# Substitutions in a minibinder against the protease Prp

The target is the ribosomal processing cysteine protease Prp from Eubacteriales.

Target sequence: MITIDIVRNKNNEIIGFTTSGHAYADEPGRDIVCAAVSMLTQTIVLGLYEVLEVKAAYSIKHGYLTCSIPEDISREKRQQVNILFETMVVGLKNIQENYCQYIDLHDKEV

Starting binder: SLAREERRTYGRFIRALRRGSPAADRDQRRSDRLLMQISDRYEEDVKADVLKAFAKQFAKFYEQNKDSPDALVQAQAFGAVFTYLIRQIEAAND

Computed backbone of the complex, before any changes:
């Protein structure tokens, strides 16, 4: 139903992610899994801006969210961003474990 | 320890929420207070600032949506987030 693509660099660090909704929902806002993924990913984007002060390239369109970070951030910022993104993946995997037929988490290396 | 007490309290919250018990509200508030105490204890660690942000976001969601079927799935996902971050904070600060 919901597809989440994690993009990693050669050092296995997350450099971005994309979420895309599935084509079917009876009513907007009744998709429990969609709401949980949206809340978690939006919290991550907020954490990048407000906690880590990292300006992410960020776009939300109907059923589609993409987020990527600049590659020219300091090593300290990179380490902090890694913690935030890996935290997101922990939450997404938990959702998947409980609702596996509604979410497809792709953790790809680039 | 604060971390152990918070994790135990959150477990009670999840079980009460799953049962539809009014105790869920009390256990959520107790867990949130413990999350704030953990984050304040390690305020020089950015992981604690991240923990605080997640806890505030979940508390806001819960107050607005506690009777929704979304509440349990959100609480479980955020529970995994809290466990992970607390573990990272403990590993960094002994």
């Amino acid at each position: 139903m919901i597809t989440i693509d994690i993009v990693r660099n050669k050092n296995n660090e997350i450099i971005g992610f994309t979420t895309s909704g599935h084509a079917y929902a009876d009513e907007p806002g009744r998709d429990i899994v969609c709401a949980a993924v949206s809340m978690l990913t939006q919290t991550i984007v907020l954490g990048l801006y407000e906690v880590l002060e990292v300006k992410a390239a960020y776009s939300i369109k109907h059923g589609y969210l993409t987020c990527s970070i600049p590659e020219d951030i300091s090593r300290e910022k990179r380490q902090q961003v890694n913690i935030l993104f890996e935290t997101m993946v922990v939450g997404l995997k938990n959702i998947q474990e409980n609702y596996c037929q509604y979410i497809d988490l792709h953790d790809k290396e680039v | 320890s604060l971390a152990r007490e918070e994790r135990r309290t959150y477990g009670r919250f999840i079980r009460a929420l799953r049962r539809g018990s009014p105790a869920a509200d009390r256990d959520q508030r107790r867990s949130d207070r413990l999350l704030m105490q953990i984050s304040d204890r390690y305020e020089e660690d950015v992981k604690a600032d991240v923990l605080k942000a997640f806890a505030k976001q979940f508390a806001k969601f819960y107050e607005q949506n506690k009777d929704s079927p979304d509440a349990l799935v959100q609480a479980q996902a955020f529970g995994a987030v809290f466990t992970y971050l607390i573990r990272q904070i403990e590993a960094a600060n002994d």

All structures and binding effects here are computed rather than measured, so they may be mistaken.

## A80L

Q: Does A80L, in binder helix 4, gain or lose affinity compared with the starting design?

A: It loses predicted affinity, so the start remains the current lead. Neither design is placed reliably on the target, so contacts cannot explain the loss.

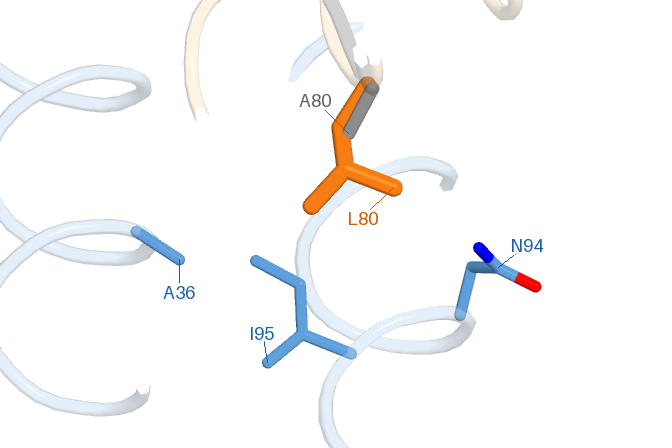
A80L near target Ala36, Asn94 and Ile95, with the old binder overlaid on the new pose (old side chain gray, new orange, target residues blue). Each close-up shows one of several predicted models, with close polar atoms joined by dashes; the text follows the consensus of the predictions, so the two can differ.

## A77Y

Q: Can A77Y, also in helix 4, be regarded as beneficial?

A: No, it is predicted to be detrimental. Tyrosine needs much more room than alanine, but with both poses uncertain, crowding is only a guess.

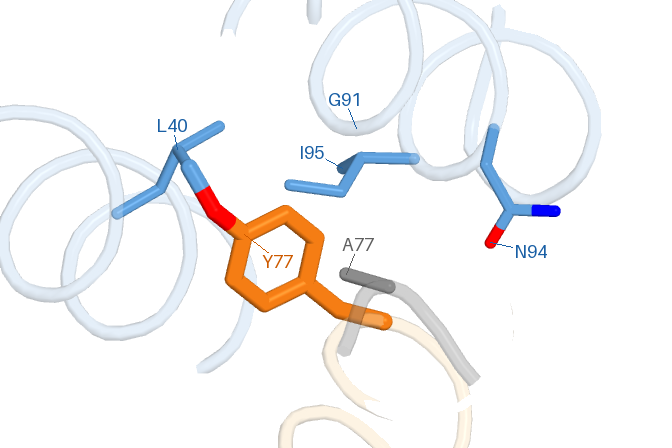
A77Y with target Leu40, Gly91, Asn94 and Ile95.

## A80Y

Q: Would the helix 4 mutant A80Y be preferred over the current lead?

A: No, the lead is expected to bind better. Again there is no dependable pose. Since both leucine and tyrosine lose here, the position may favor a small residue.

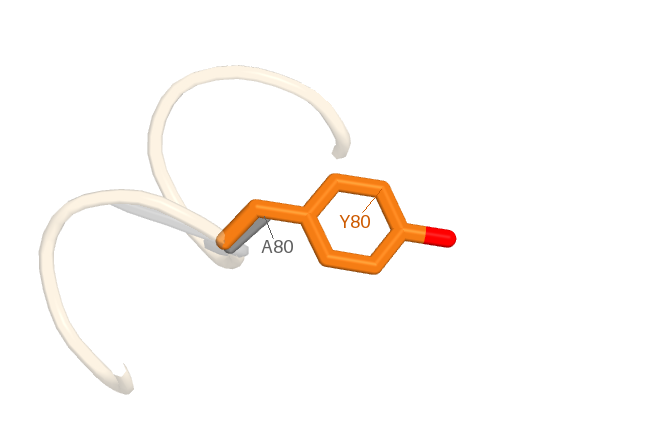
A80Y, with the old binder overlaid on the new pose.

## D49R

Q: Does D49R, in helix 3, raise or lower affinity?

A: It raises predicted affinity greatly and becomes the current lead. The binder now adopts a credible pose, with its Arg49 just grazing target Val51 and Gln80. Such light contact hardly explains the gain; reversing the charge or replacing aspartate, a poor helix former, may contribute.

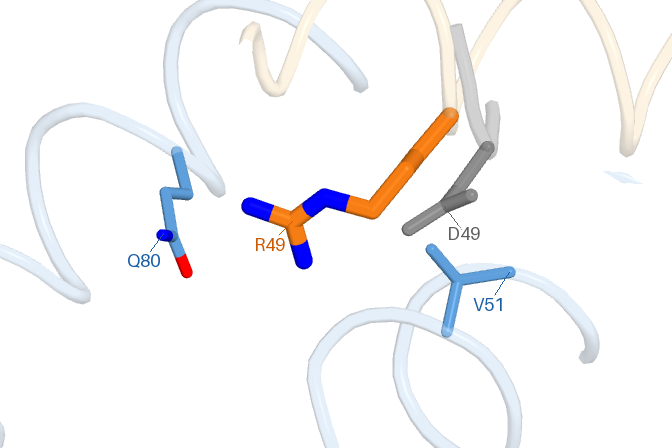
D49R with target Val51 and Gln80.

## F78I

Q: Is F78I, in helix 4, a helpful substitution?

A: No, modelled binding weakens. Both side chains rest against target Met39, so the contacts leave the loss unexplained. Isoleucine branches close to the backbone, which may suit this helical site less well.

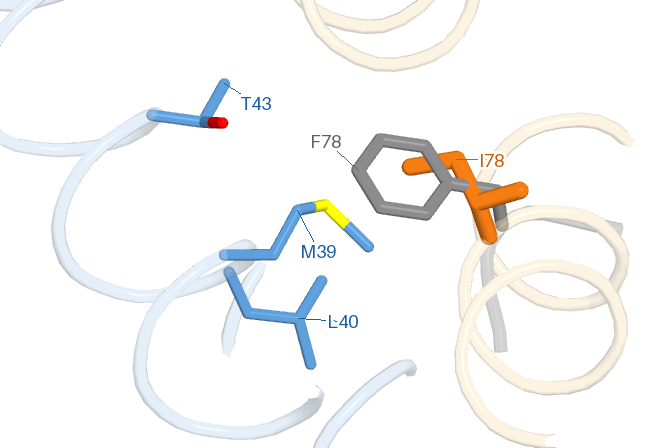
F78I with target Met39, Leu40 and Thr43.

## Q57L

Q: Should we choose Q57L, in helix 3, over the current lead?

A: No, the lead is predicted to bind far better. Binder Gln57 lies against target Thr43 and Leu46, whereas the leucine mutant has no trustworthy pose. Glutamine's reach or polar tip may matter beside the threonine.

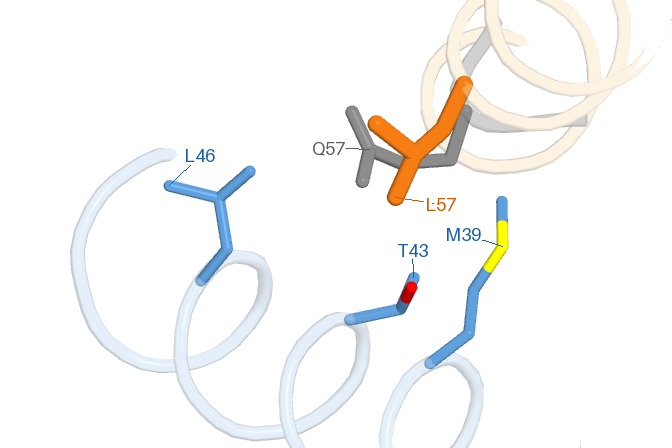
Q57L with target Met39, Thr43 and Leu46.

## F54L

Q: Does F54L, in helix 3, gain or lose affinity?

A: Neither; computed affinity is about the same, and the binder keeps Phe54. Its ring meets target Thr43, Ile44, Leu84 and Thr87, while leucine retains only Ile44. Binder Val50 also loses target Leu84, but binder Phe78 picks up target Leu40 and Thr43, perhaps compensating.

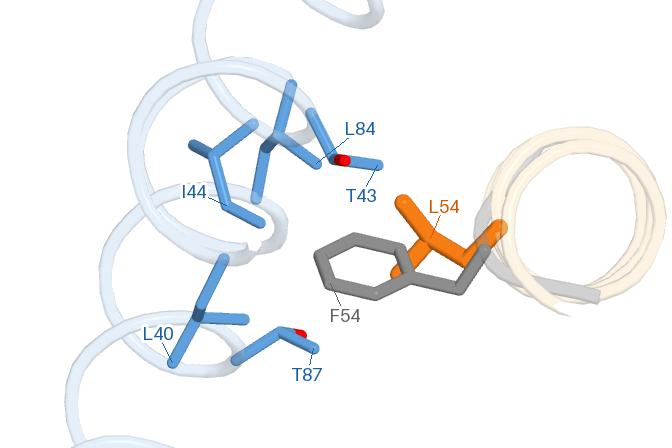
F54L with target Leu40, Thr43, Ile44, Leu84 and Thr87.

## F58Y

Q: Does F58Y, in helix 3, benefit binding?

A: No, it is predicted to be inconsequential and is not kept. Either ring only brushes target Met39, so the added hydroxyl probably has little to act on.

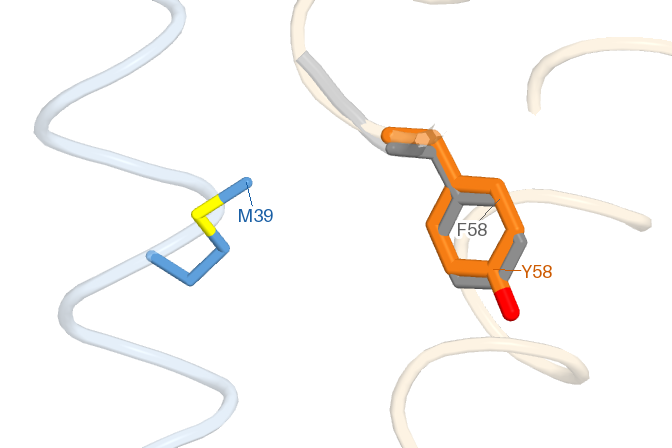
F58Y with target Met39.

## F61L

Q: Would F61L, in helix 3, be preferable to the current lead?

A: No, the lead has better modelled binding. Leucine still meets target Met39, but binder Gln74 loses its hydrogen bond to the backbone of target Ala35. The larger ring may help hold the neighboring helix in position.

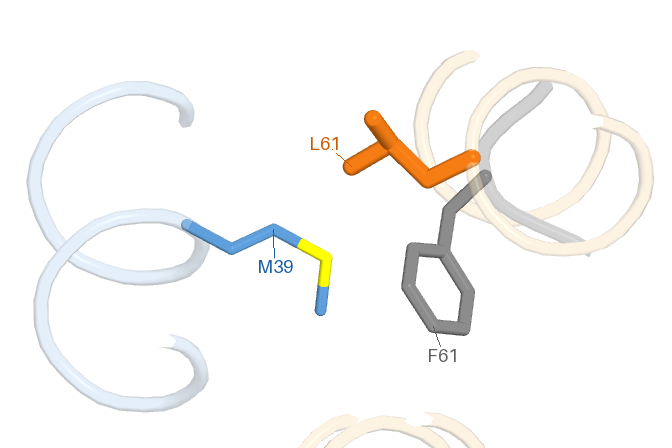
F61L with target Met39.

## V50L

Q: Does affinity rise or fall with V50L, in helix 3?

A: Predicted affinity rises sharply, and V50L joins D49R in the current lead. Valine contacts target Leu84; the longer leucine also reaches target Val51, plausibly filling this hydrophobic patch better. Binder Phe78 and Tyr84 gain contacts with target Thr43 and Glu86, respectively.

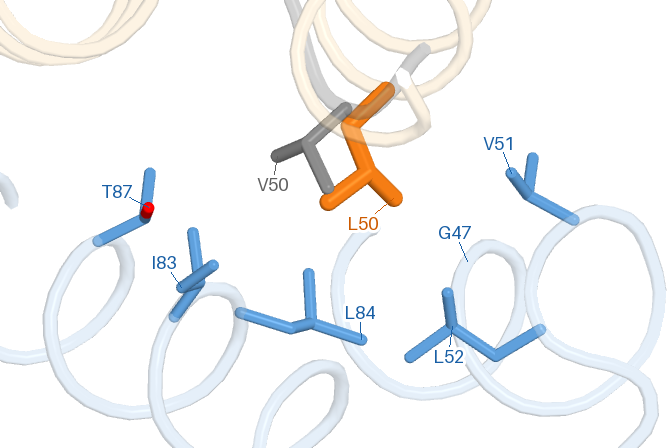
V50L with target Gly47, Val51, Leu52, Ile83, Leu84 and Thr87.

## D70N

Q: Can D70N, in helix 4, be counted as beneficial?

A: No, it makes little computed difference, so the binder keeps Asp70. Aspartate skims target Ile32 and Ala35, while asparagine settles against Ile32. The negative charge appears dispensable.

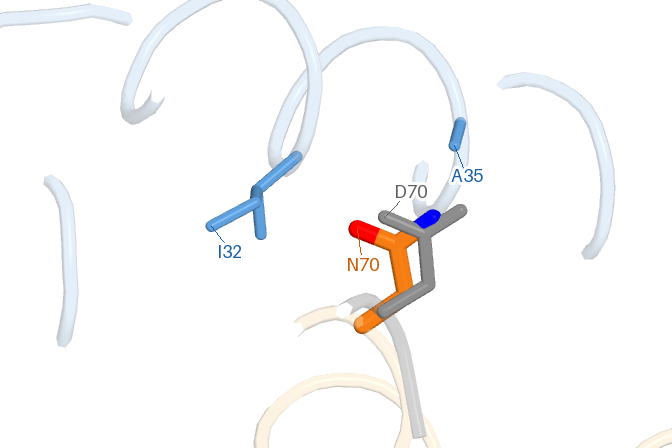
D70N with target Ile32 and Ala35.

## F78M

Q: Would F78M, in helix 4, be favored over the current lead?

A: Yes, it is predicted to bind better and is carried forward. Methionine keeps the ring's contact with target Met39 but gives up target Thr43, as does binder Gln57. Meanwhile, binder Leu50, Phe58 and Asp70 close in on target Gly47, Met39 and Ala35, respectively. A flexible, unbranched chain may let the helices settle in a way that phenylalanine and isoleucine do not.

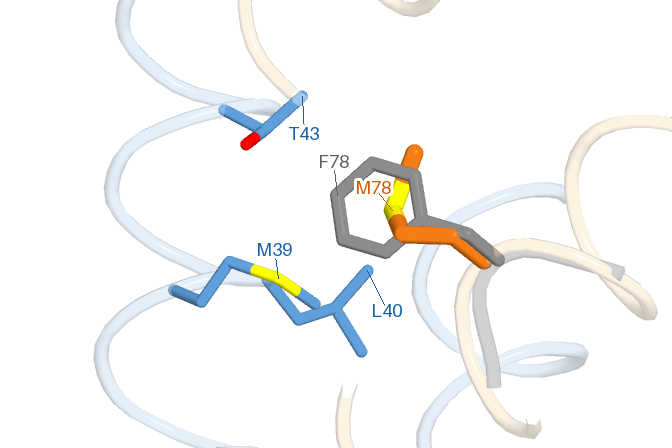
F78M with target Met39, Leu40 and Thr43.

## K47A

Q: Does K47A, in helix 3, strengthen or weaken binding?

A: Neither; expected affinity is roughly conserved, and the binder retains Lys47. Lysine leans on target Ile83, which alanine scarcely reaches. Binder Leu50 also loses target Gly47, and binder Gln74 its hydrogen bond to target Ala35, suggesting that this bond alone does not explain the F61L result.

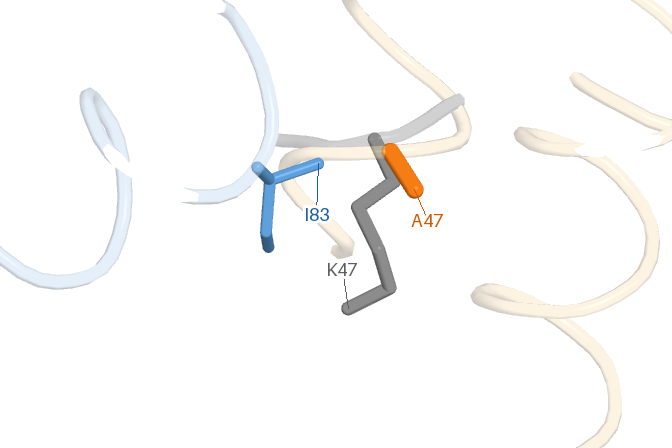
K47A with target Ile83.

## V73M

Q: Is V73M, in helix 4, good for engaging the target?

A: No, the predicted effect is harmful. Valine nestles among target Ile32, Ala36 and Tyr99; methionine keeps these and adds Ile95. The extra contact may come at the cost of crowding a site that valine already fits.

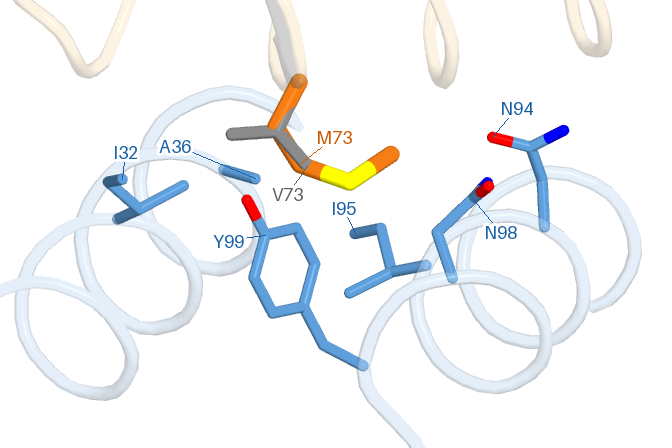
V73M with target Ile32, Ala36, Asn94, Ile95, Asn98 and Tyr99.

## F61Y

Q: Should F61Y, in helix 3, replace the current lead?

A: No, the lead is expected to bind better. Tyrosine preserves the contact with target Met39, but binder Phe58 and Met78 lose theirs, even as binder Asp70 gains target Ile32. The hydroxyl may disturb this nonpolar cluster. With leucine also losing, an unmodified ring seems preferred.

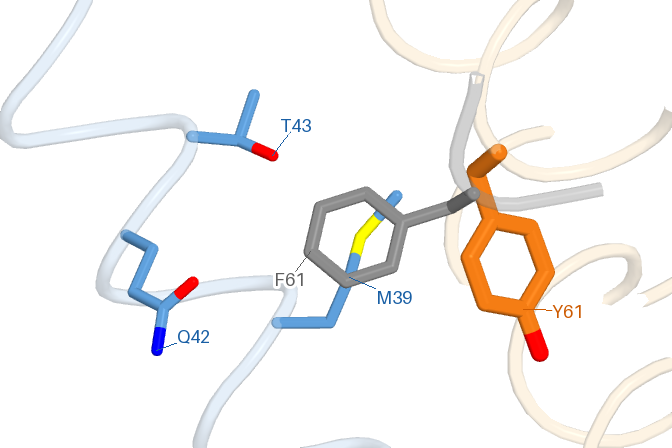
F61Y with target Met39, Gln42 and Thr43.

## D70I

Q: Does the helix 4 mutant D70I gain or lose affinity?

A: It loses a great deal of predicted affinity and is set aside. Isoleucine keeps target Ala35 and adds Ala36, while binder Gln74 loses both its hydrogen bond to the former and its contact with the latter. Binder Phe58 leaves target Met39, though binder Gln57 regains target Thr43. Since asparagine is tolerated in an earlier lead, branched hydrophobic bulk is a likelier cause than lost charge.

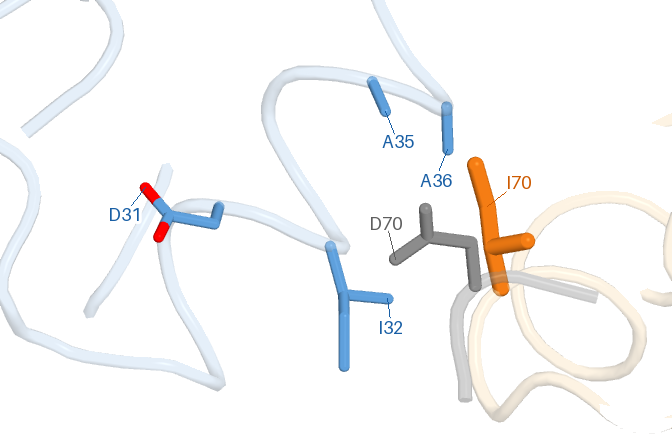
D70I with target Asp31, Ile32, Ala35 and Ala36.

## D49R, V50L and F78M together

The best design overall carries these three substitutions and is predicted to bind far better than the start, in a confidently modelled pose.

Final sequence: SLAREERRTYGRFIRALRRGSPAADRDQRRSDRLLMQISDRYEEDVKARLLKAFAKQFAKFYEQNKDSPDALVQAQAMGAVFTYLIRQIEAAND

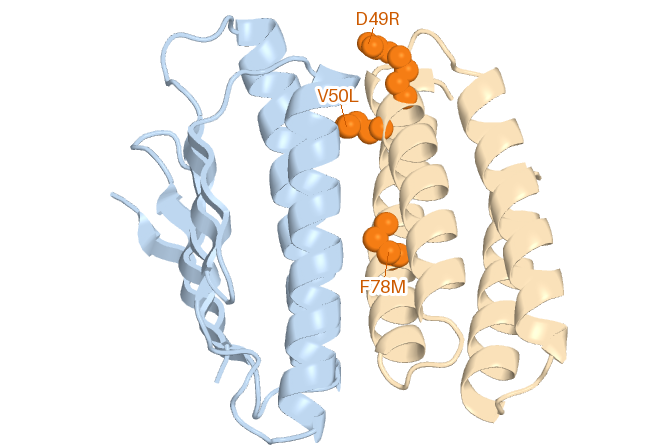
The final complex, with the target pale blue, the binder pale orange, and the D49R, V50L and F78M side chains as orange spheres.

## What Prp wants from a binder

The predictions favor a largely nonpolar face on binder helices 3 and 4, laid against the target's helices. Binder Leu50 spans target Gly47, Val51 and Leu84, and neighboring Phe54, where leucine is tolerated, extends the patch to target Thr43 and Ile44. Around target Met39, the binder does best with phenylalanine at 61 and flexible methionine at 78, while 58 accepts phenylalanine or tyrosine.

Along helix 4, compact side chains appear suitable: binder Val73 beside target Ile32, Ala36 and Tyr99, and binder Ala77 and Ala80 beside target Asn94, which hydrogen-bonds to the Ala77 backbone. Binder Val81, Tyr84 and Leu85 cover target Thr87, and binder Gln74 bonds to the backbone of target Ala35, though these four positions are untested.

Polar residues also have a place: the predictions favor arginine over aspartate at binder position 49, glutamine at 57, and aspartate or asparagine at 70. They weigh heavily against leucine at 57 and isoleucine at 70. They also disfavor leucine or tyrosine at 61, methionine at 73, isoleucine at 78 and, on the weaker evidence of uncertain poses, bulky residues at 77 and 80.